# Mutating a nanobody against an archaeal acyltransferase-like protein

The target was a protein from a Thermoproteota archaeon, annotated as containing a UDP-3-O-[3-hydroxymyristoyl] glucosamine N-acyltransferase non-repeat region domain. The site lay in the C-terminal half of the chain shown, across several strands and a charged loop. The binder was a 115-residue nanobody (VHH).

Target sequence: MTFTNDMYPRAVSDSWEICKTLVKKGASIGANATIICNTTLGEYCMIGSGAVVTRDVPAHGLVVGNPARLVGYVCKCGQPLKDEISRDDKSIKMQCSKCNNETVISIKK

Starting nanobody: QVQLVESGGALVQPGGSLRLSCAASGFTISDNYMRWYRQAPGKEREWVAGMMVLLDDTSYEDSVKGRFTISRDDARNTVYLQMNSLKPEDTAVYYCNVLSGREYWGQGTQVTVSS

Every structure and binding outcome here came from prediction, with nothing measured in a lab. Numbering runs sequentially along each chain and follows no antibody scheme. A script chose the mutations, all in the binder, and each variant was built on and compared with the best design so far, called the reference.

## CDR3 and the target's strands

The first variant carried p.Glu103Arg, replacing a CDR3 glutamate that formed a salt bridge with target Arg87. One would expect this variant to bind far more weakly than the reference, which was then the starting design. It could not be placed reliably on the target. Reversing the charge probably turned attraction to Arg87 into repulsion, in a region where binder Arg35 already added positive charge.

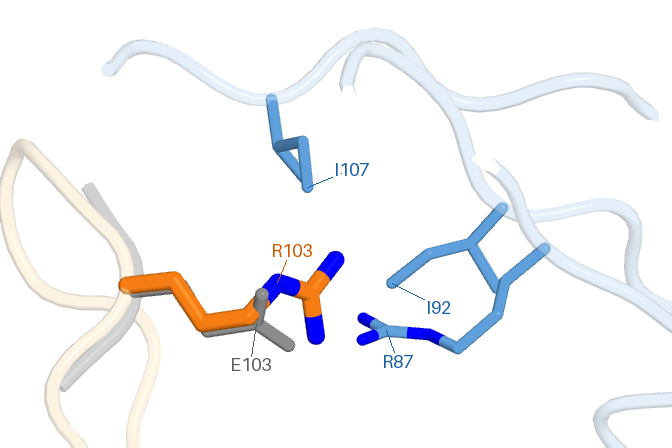
The p.Glu103Arg variant laid onto the reference pose near target Arg87, with the old side chain gray, the new one orange and target residues blue. Here and below, any dashes link polar atoms that lie close in one sampled model; some don't hold up in repeat predictions, and the text doesn't count them.

Next came p.Ser100Ile, at a serine that only grazed target Leu70. The predicted affinity trailed that of the reference. Ile100 found no stable contact, and binder Leu54 lost its packing against target Val64. The branched side chain may have fitted the loop poorly while gaining nothing in return.

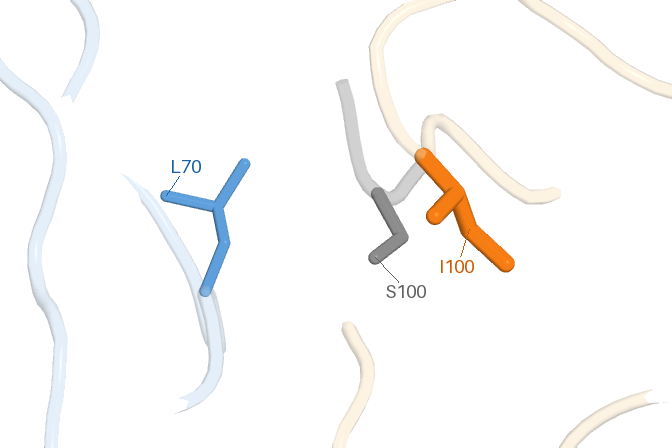
Close-up of p.Ser100Ile beside target Leu70.

The mutation p.Leu99Lys replaced a leucine that rested against target Tyr73 and Ile107. With it in place, predicted binding fell sharply, and no trustworthy binding mode emerged. A likely reason was the cost of pushing a charged amine into a hydrophobic contact.

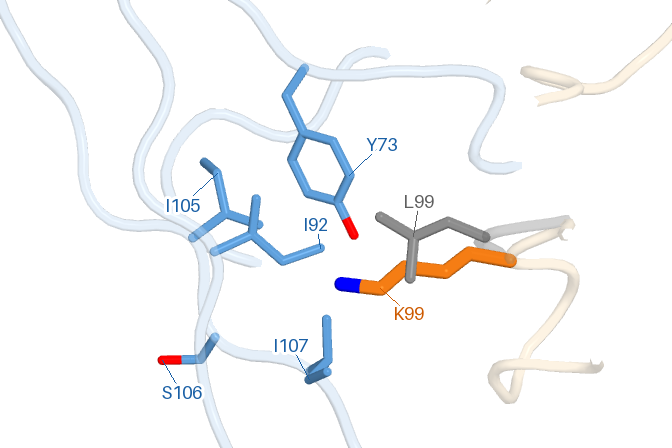
The p.Leu99Lys variant overlaid on the reference pose, near target Tyr73 and Ile107.

The pair p.Leu99Phe and p.Glu103Gln altered both that hydrophobic contact and the salt bridge to target Arg87. This variant's predicted affinity sank far below the reference, and its position on the target was uncertain. Phenylalanine might have been too bulky, and glutamine lacked the charge for a salt bridge, but their effects could not be separated.

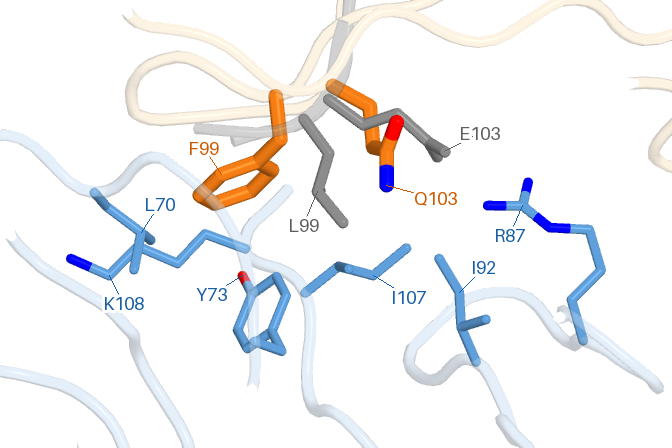
The p.Leu99Phe and p.Glu103Gln mutations overlaid on the reference pose, with target Tyr73, Arg87 and Ile107.

## CDR1 and CDR2, from target Arg69 to the Lys82 loop

In CDR1, p.Asp31Ser removed an aspartate that both packed against target Arg69 and formed a salt bridge with it. By prediction, this binder should hold the target about as avidly as the reference. Ser31 kept the packing without the charge pair, which suggested that this salt bridge was worth little, perhaps because water competed for it. The reference stayed unchanged.

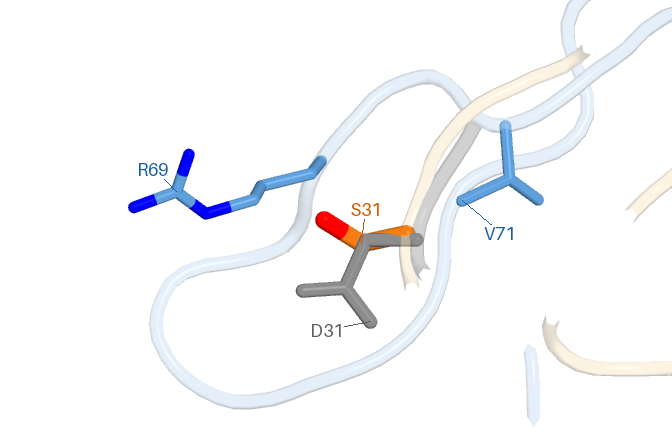
Close-up of p.Asp31Ser with target Arg69 and Val71.

Nearby, p.Tyr33Lys replaced a tyrosine that hydrogen-bonded to the backbone of target Lys82. One would expect the variant to bind more weakly than the reference. Its docking was too uncertain to read contacts from. A flexible lysine would probably be a poor substitute for a hydroxyl held on a rigid ring, and it brought positive charge toward Lys82.

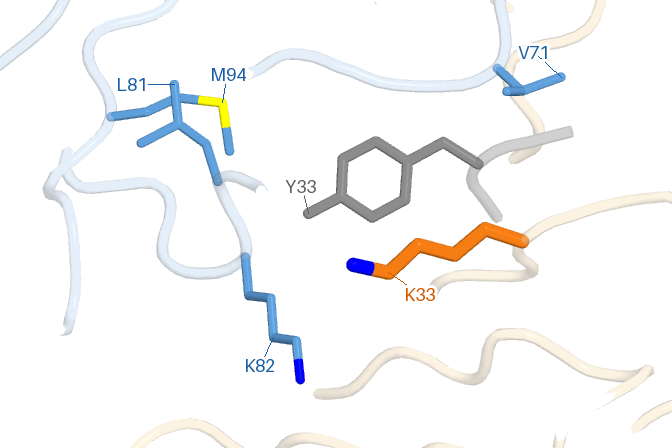
Close-up of p.Tyr33Lys with target Leu81, Lys82 and Met94.

In CDR2, p.Met52Tyr changed a methionine that lay against target Gly72 and Pro80. The predicted affinity exceeded that of the reference. Tyr52 kept those contacts, extended its packing to target Leu81 and Lys82, and hydrogen-bonded to the backbone of target Tyr73 and Leu81. Binder Tyr33 also gained packing against Lys82, and binder Ser59 a hydrogen bond to target Asp83, although binder Asp31 and Leu54 lost their packing. Tyrosine probably suited this spot because its ring filled the space while its hydroxyl reached backbone groups on both strand and loop. This variant became the reference.

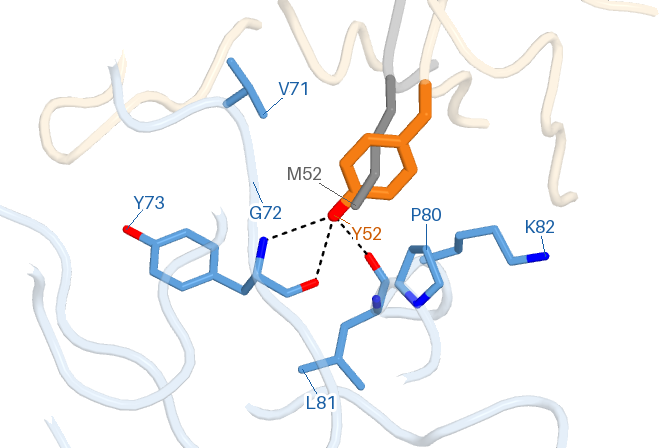
Close-up of p.Met52Tyr among target Gly72, Tyr73, Pro80, Leu81 and Lys82.

The following variant combined p.Tyr52Leu with p.Ser59Asn. Tyr52 had made the contacts just described, while Ser59 had touched target Lys82 and hydrogen-bonded to target Asp83. With both mutations in place, modelled binding dropped steeply, leaving no dependable pose. Leucine could not reproduce the tyrosine's hydrogen bonds, though the larger asparagine might also have contributed.

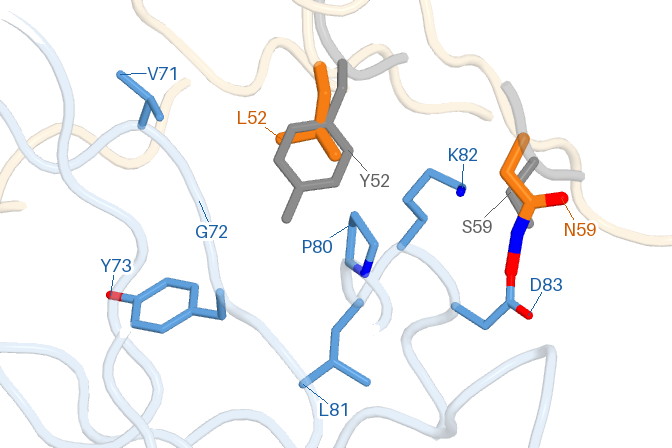
Close-up of p.Tyr52Leu and p.Ser59Asn with target Tyr73, Leu81, Lys82 and Asp83.

On its own, p.Tyr52Phe kept the ring that lay against target Gly72 and Pro80 but removed the hydroxyl. The variant's computed affinity fell far below the reference, and the complex could not be modelled with confidence. Since the designs differed by a single oxygen, the tyrosine's hydrogen bonds to the target backbone looked central to its value.

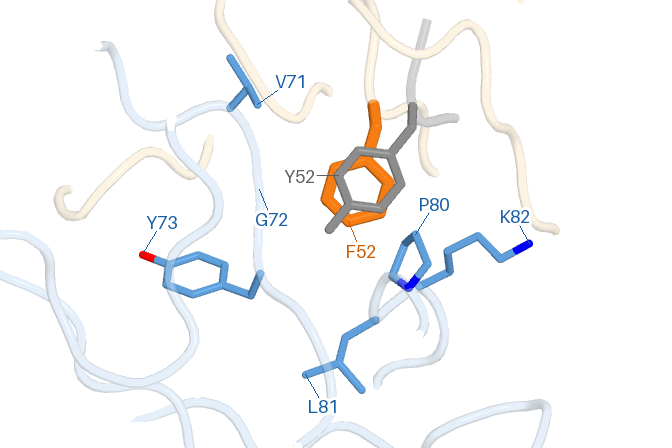
Close-up of p.Tyr52Phe with target Gly72, Tyr73, Pro80 and Leu81.

Then p.Ser59Tyr replaced the serine that sat against target Lys82 and bonded to target Asp83. This binder was predicted to bind much less avidly than the reference. No convincing arrangement of the two proteins appeared. A large ring probably lacked room where serine had fitted closely against the loop.

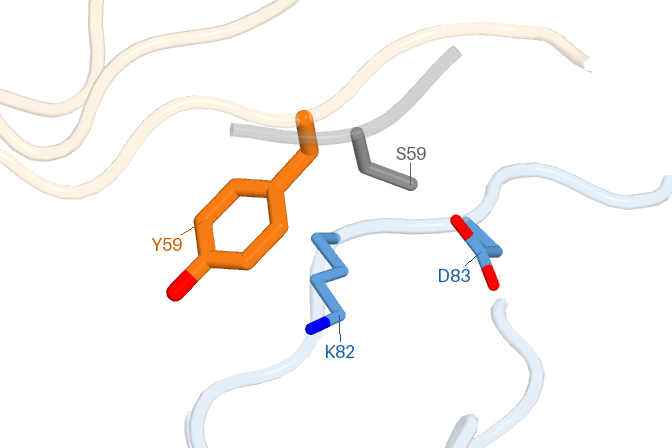
Close-up of p.Ser59Tyr beside target Lys82 and Asp83.

Back in CDR1, p.Asp31Tyr replaced the aspartate whose remaining contact was its salt bridge to target Arg69. One would expect this variant to bind more tightly than the reference. Tyr31 itself only brushed target Val71, but binder Leu99 gained packing against target Leu70 and Val71. Binder Ser59 switched its hydrogen bond from target Asp83 to the backbone of target Lys82, and binder Arg35 lost its salt bridge to target Glu84. The benefit therefore seemed indirect, perhaps a shift that seated CDR3 better on the strand. The variant took over as the reference.

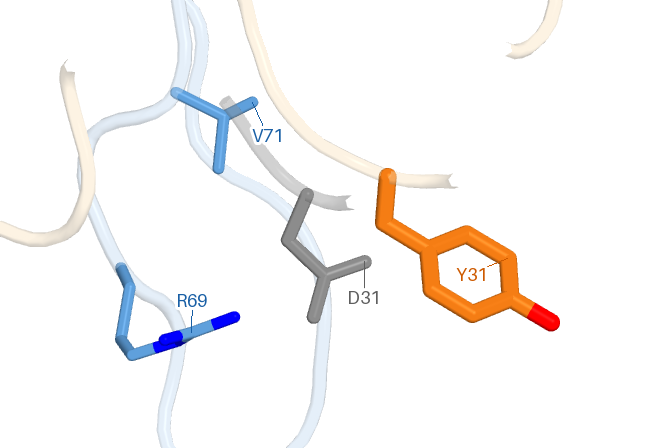
Close-up of p.Asp31Tyr near target Arg69 and Val71.

## The rim of the interface

The mutation p.Arg102Gly removed a CDR3 arginine that had no persistent target contact in the reference. The predicted affinity lagged far behind the reference. Gly102 made only a glancing contact with target Lys108. Binder Tyr31 now leaned on target Arg69 and the salt bridge from binder Arg35 to target Glu84 returned, but binder Leu99 lost target Leu70 and Val71, and binder Ser59 lost its backbone hydrogen bond. Glycine may have loosened CDR3, which would explain how a residue without a steady contact could matter so much.

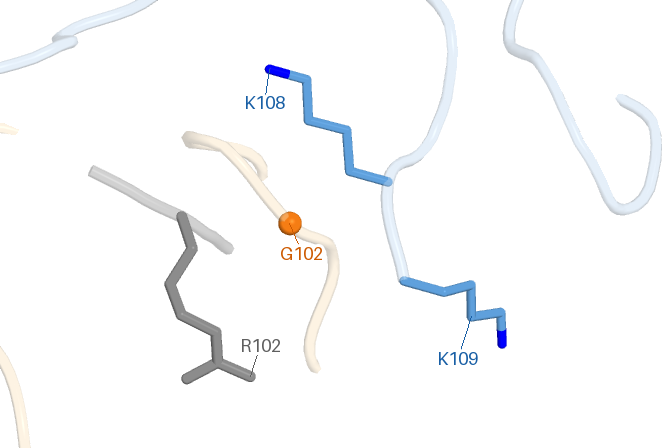
Close-up of p.Arg102Gly near target Lys108 and Lys109.

In CDR1, p.Asn32Ser shortened a residue that lightly touched target Arg69 and Val71. With it in place, predicted binding stayed roughly level. Ser32 made no lasting contact, and binder Tyr33 stopped packing against target Lys82. Neither loss appeared to matter much, and the reference kept Asn32.

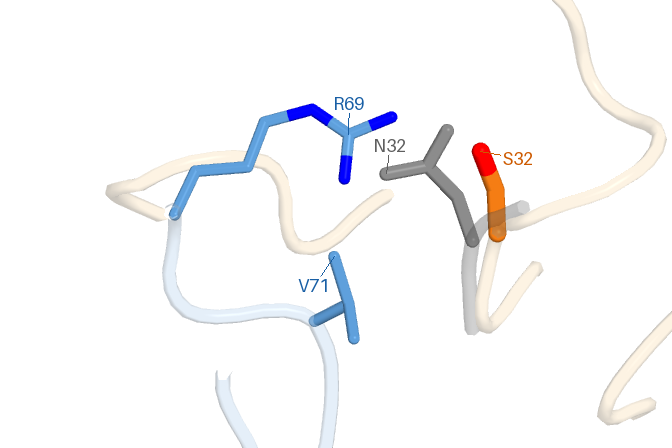
Close-up of p.Asn32Ser with target Arg69 and Val71.

In CDR2, p.Leu55Val trimmed a leucine that just reached target Pro80. The variant's modelled affinity sank below the reference. Val55 had no stable contact, and CDR3 changed partners: binder Leu99 left target Leu70, Val71 and Gly72 for Ile107, while binder Gly101 formed a backbone hydrogen bond with target Lys108. The salt bridge from binder Arg35 to target Glu84 also returned. This resembled the starting arrangement and may have accounted for the decline, though the contacts did not explain how so distant a mutation caused it.

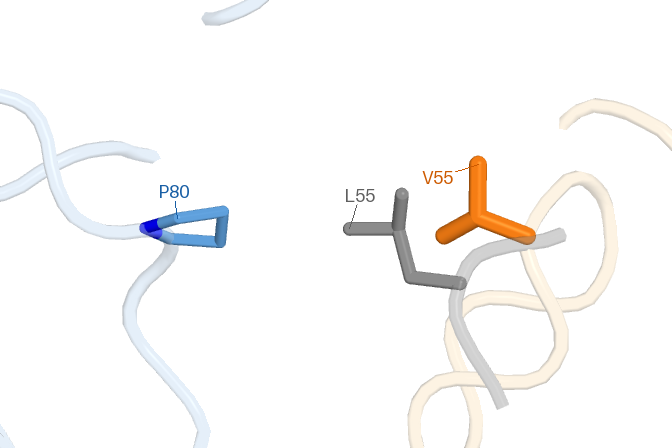
Close-up of p.Leu55Val beside target Pro80.

## Contacts along the target's Lys82 loop and Arg69 strand

Another variant paired p.Ser59Tyr with p.Leu99Ile. Ser59 had touched target Lys82 and hydrogen-bonded to its backbone, and Leu99 had lain along target Leu70 through Tyr73. By prediction, this binder should bind far less avidly than the reference, and it had no well-defined pose. Tyr59 alone had already caused a large drop on an earlier reference, so little could be concluded about isoleucine at 99.

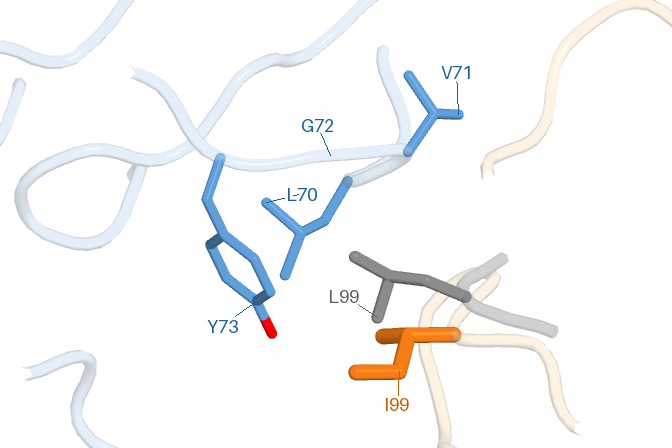
The p.Leu99Ile mutation overlaid on the reference pose, along target Leu70, Val71, Gly72 and Tyr73.

The mutations p.Tyr52Glu and p.Asp57Leu came together. Tyr52 had packed between target strand and loop and bonded to their backbone, while Asp57 had rested on target Lys82 and formed a salt bridge with it. One would expect this variant to bind much more weakly than the reference. The modelling gave no reliable placement. Losing Tyr52 could have been enough, given the phenylalanine result, although Leu57 also removed a polar partner for Lys82.

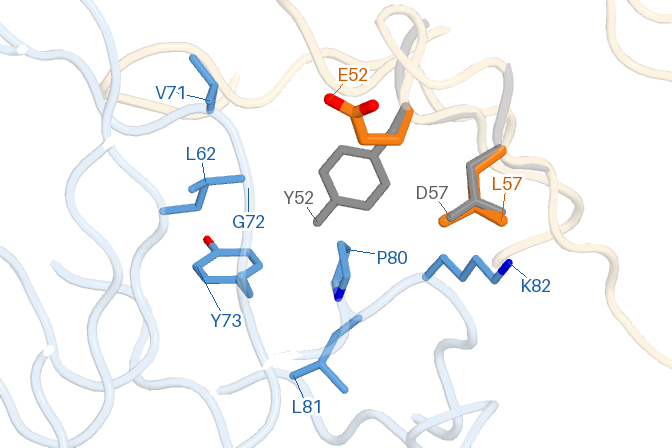
The p.Tyr52Glu and p.Asp57Leu mutations overlaid on the reference pose, with target Tyr73, Pro80, Leu81 and Lys82.

With p.Tyr31Glu, an acid replaced the tyrosine that skimmed target Val71. The computed affinity trailed that of the reference. Glu31 formed a salt bridge with target Arg69, binder Arg35 paired with target Glu84 again, and binder Ser100 bonded to the backbone of target Leu70. However, binder Ser59 moved from the target's Lys82 backbone back to Asp83, and binder Leu99 lost target Leu70 and Val71. This largely undid the changes seen with Tyr31, suggesting that the extra salt bridges were worth less than the fit they displaced.

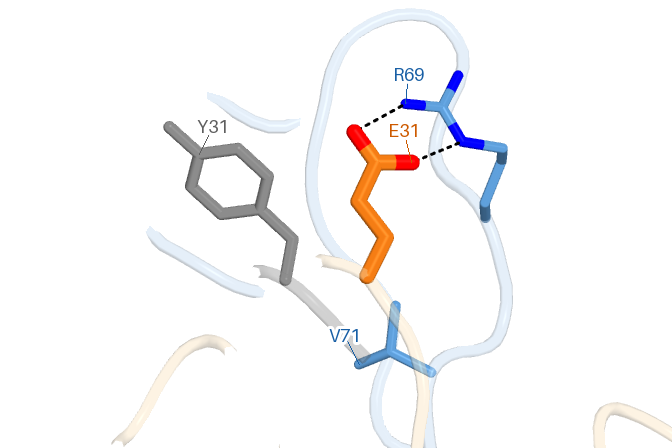
Close-up of p.Tyr31Glu with target Arg69 and Val71.

The pair p.Asp57Ser and p.Ser100Tyr changed the aspartate that bridged to target Lys82 and a serine that by now hydrogen-bonded to target Arg69. With both in place, predicted binding rose. Ser57 hydrogen-bonded to Lys82, and Tyr100 kept a hydrogen bond to Arg69 while also packing against it. Binder Tyr33 lost its packing against Lys82. An aromatic ring can lie favorably against arginine, and tyrosine offered a polar group that isoleucine had lacked, but neither mutation was tested alone, so the gain belonged to the pair. Both were carried into the new reference.

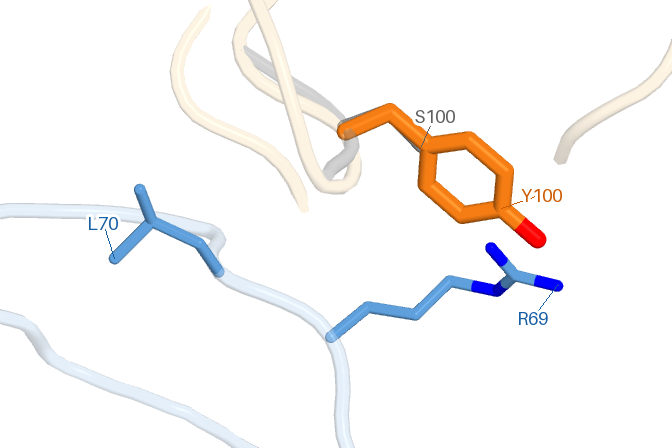
Close-up of p.Ser100Tyr with target Arg69 and Leu70.

The mutation p.Gly101Val replaced a glycine whose backbone hydrogen-bonded to that of target Leu70. The variant's predicted affinity fell well below the reference, a large drop that left its binding mode unresolved. Valine probably either crowded the strand or could not adopt the backbone shape that glycine allowed.

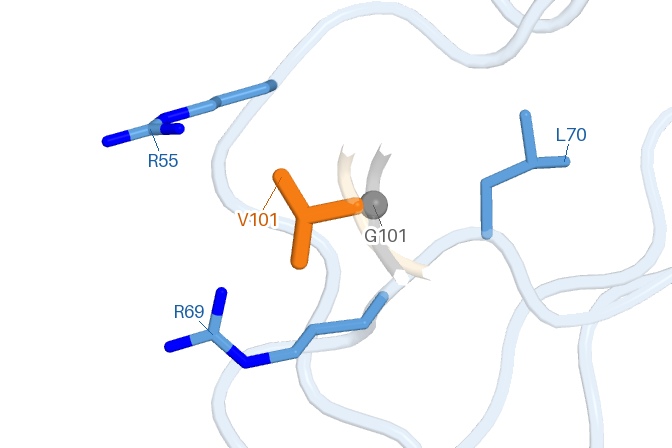
The p.Gly101Val variant overlaid on the reference pose, near target Arg69 and Leu70.

## What the target wants from a binder

The best design overall carried p.Asp31Tyr, p.Met52Tyr, p.Asp57Ser and p.Ser100Tyr. It was predicted to bind far better than the start, although its modelled interface was only moderately confident.

Final nanobody: QVQLVESGGALVQPGGSLRLSCAASGFTISYNYMRWYRQAPGKEREWVAGMYVLLDSTSYEDSVKGRFTISRDDARNTVYLQMNSLKPEDTAVYYCNVLYGREYWGQGTQVTVSS

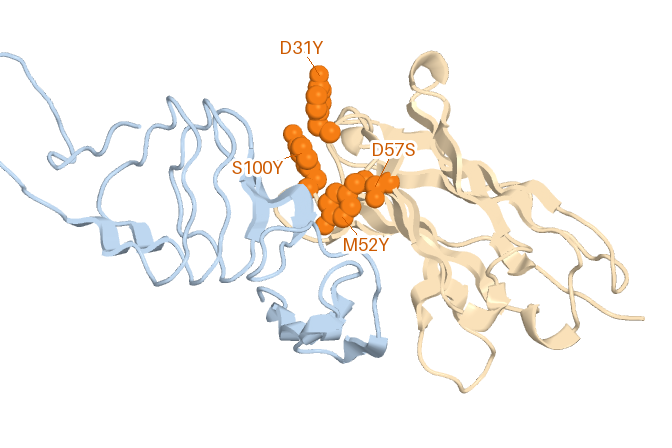
The whole final complex, with the target pale blue, the binder pale orange and the side chains that differ from the start as orange spheres.

At the target's loop, the predictions favored tyrosine at binder position 52, with its hydroxyl reaching the backbone of target Tyr73 and Leu81. They also favored Tyr33 and a small Ser59 for the backbone of target Lys82, whose side chain accepted a neutral partner in Ser57.

Along the target strand from Arg69 to Tyr73, they favored leucine at binder position 99 for hydrophobic packing, glycine at 101 for close backbone pairing, and Tyr100 against Arg69, the last supported only together with Ser57. Target Arg87 was best met by an acid at 103. The binder's framework residues Tyr37, Trp47 and Trp105 covered target Asp83, Glu84 and Arg87, but were never varied.

The predictions argued against positive charge at binder positions 33, 99 and 103, a bulky ring at 59, valine at 100's neighbor 101, isoleucine at 100, and losing the hydroxyl at 52. They preferred tyrosine to an acid at 31 despite the salt bridge an acid offered. They also favored keeping Leu55 and Arg102, which hardly touched the target but seemed to help hold the binding loops in place.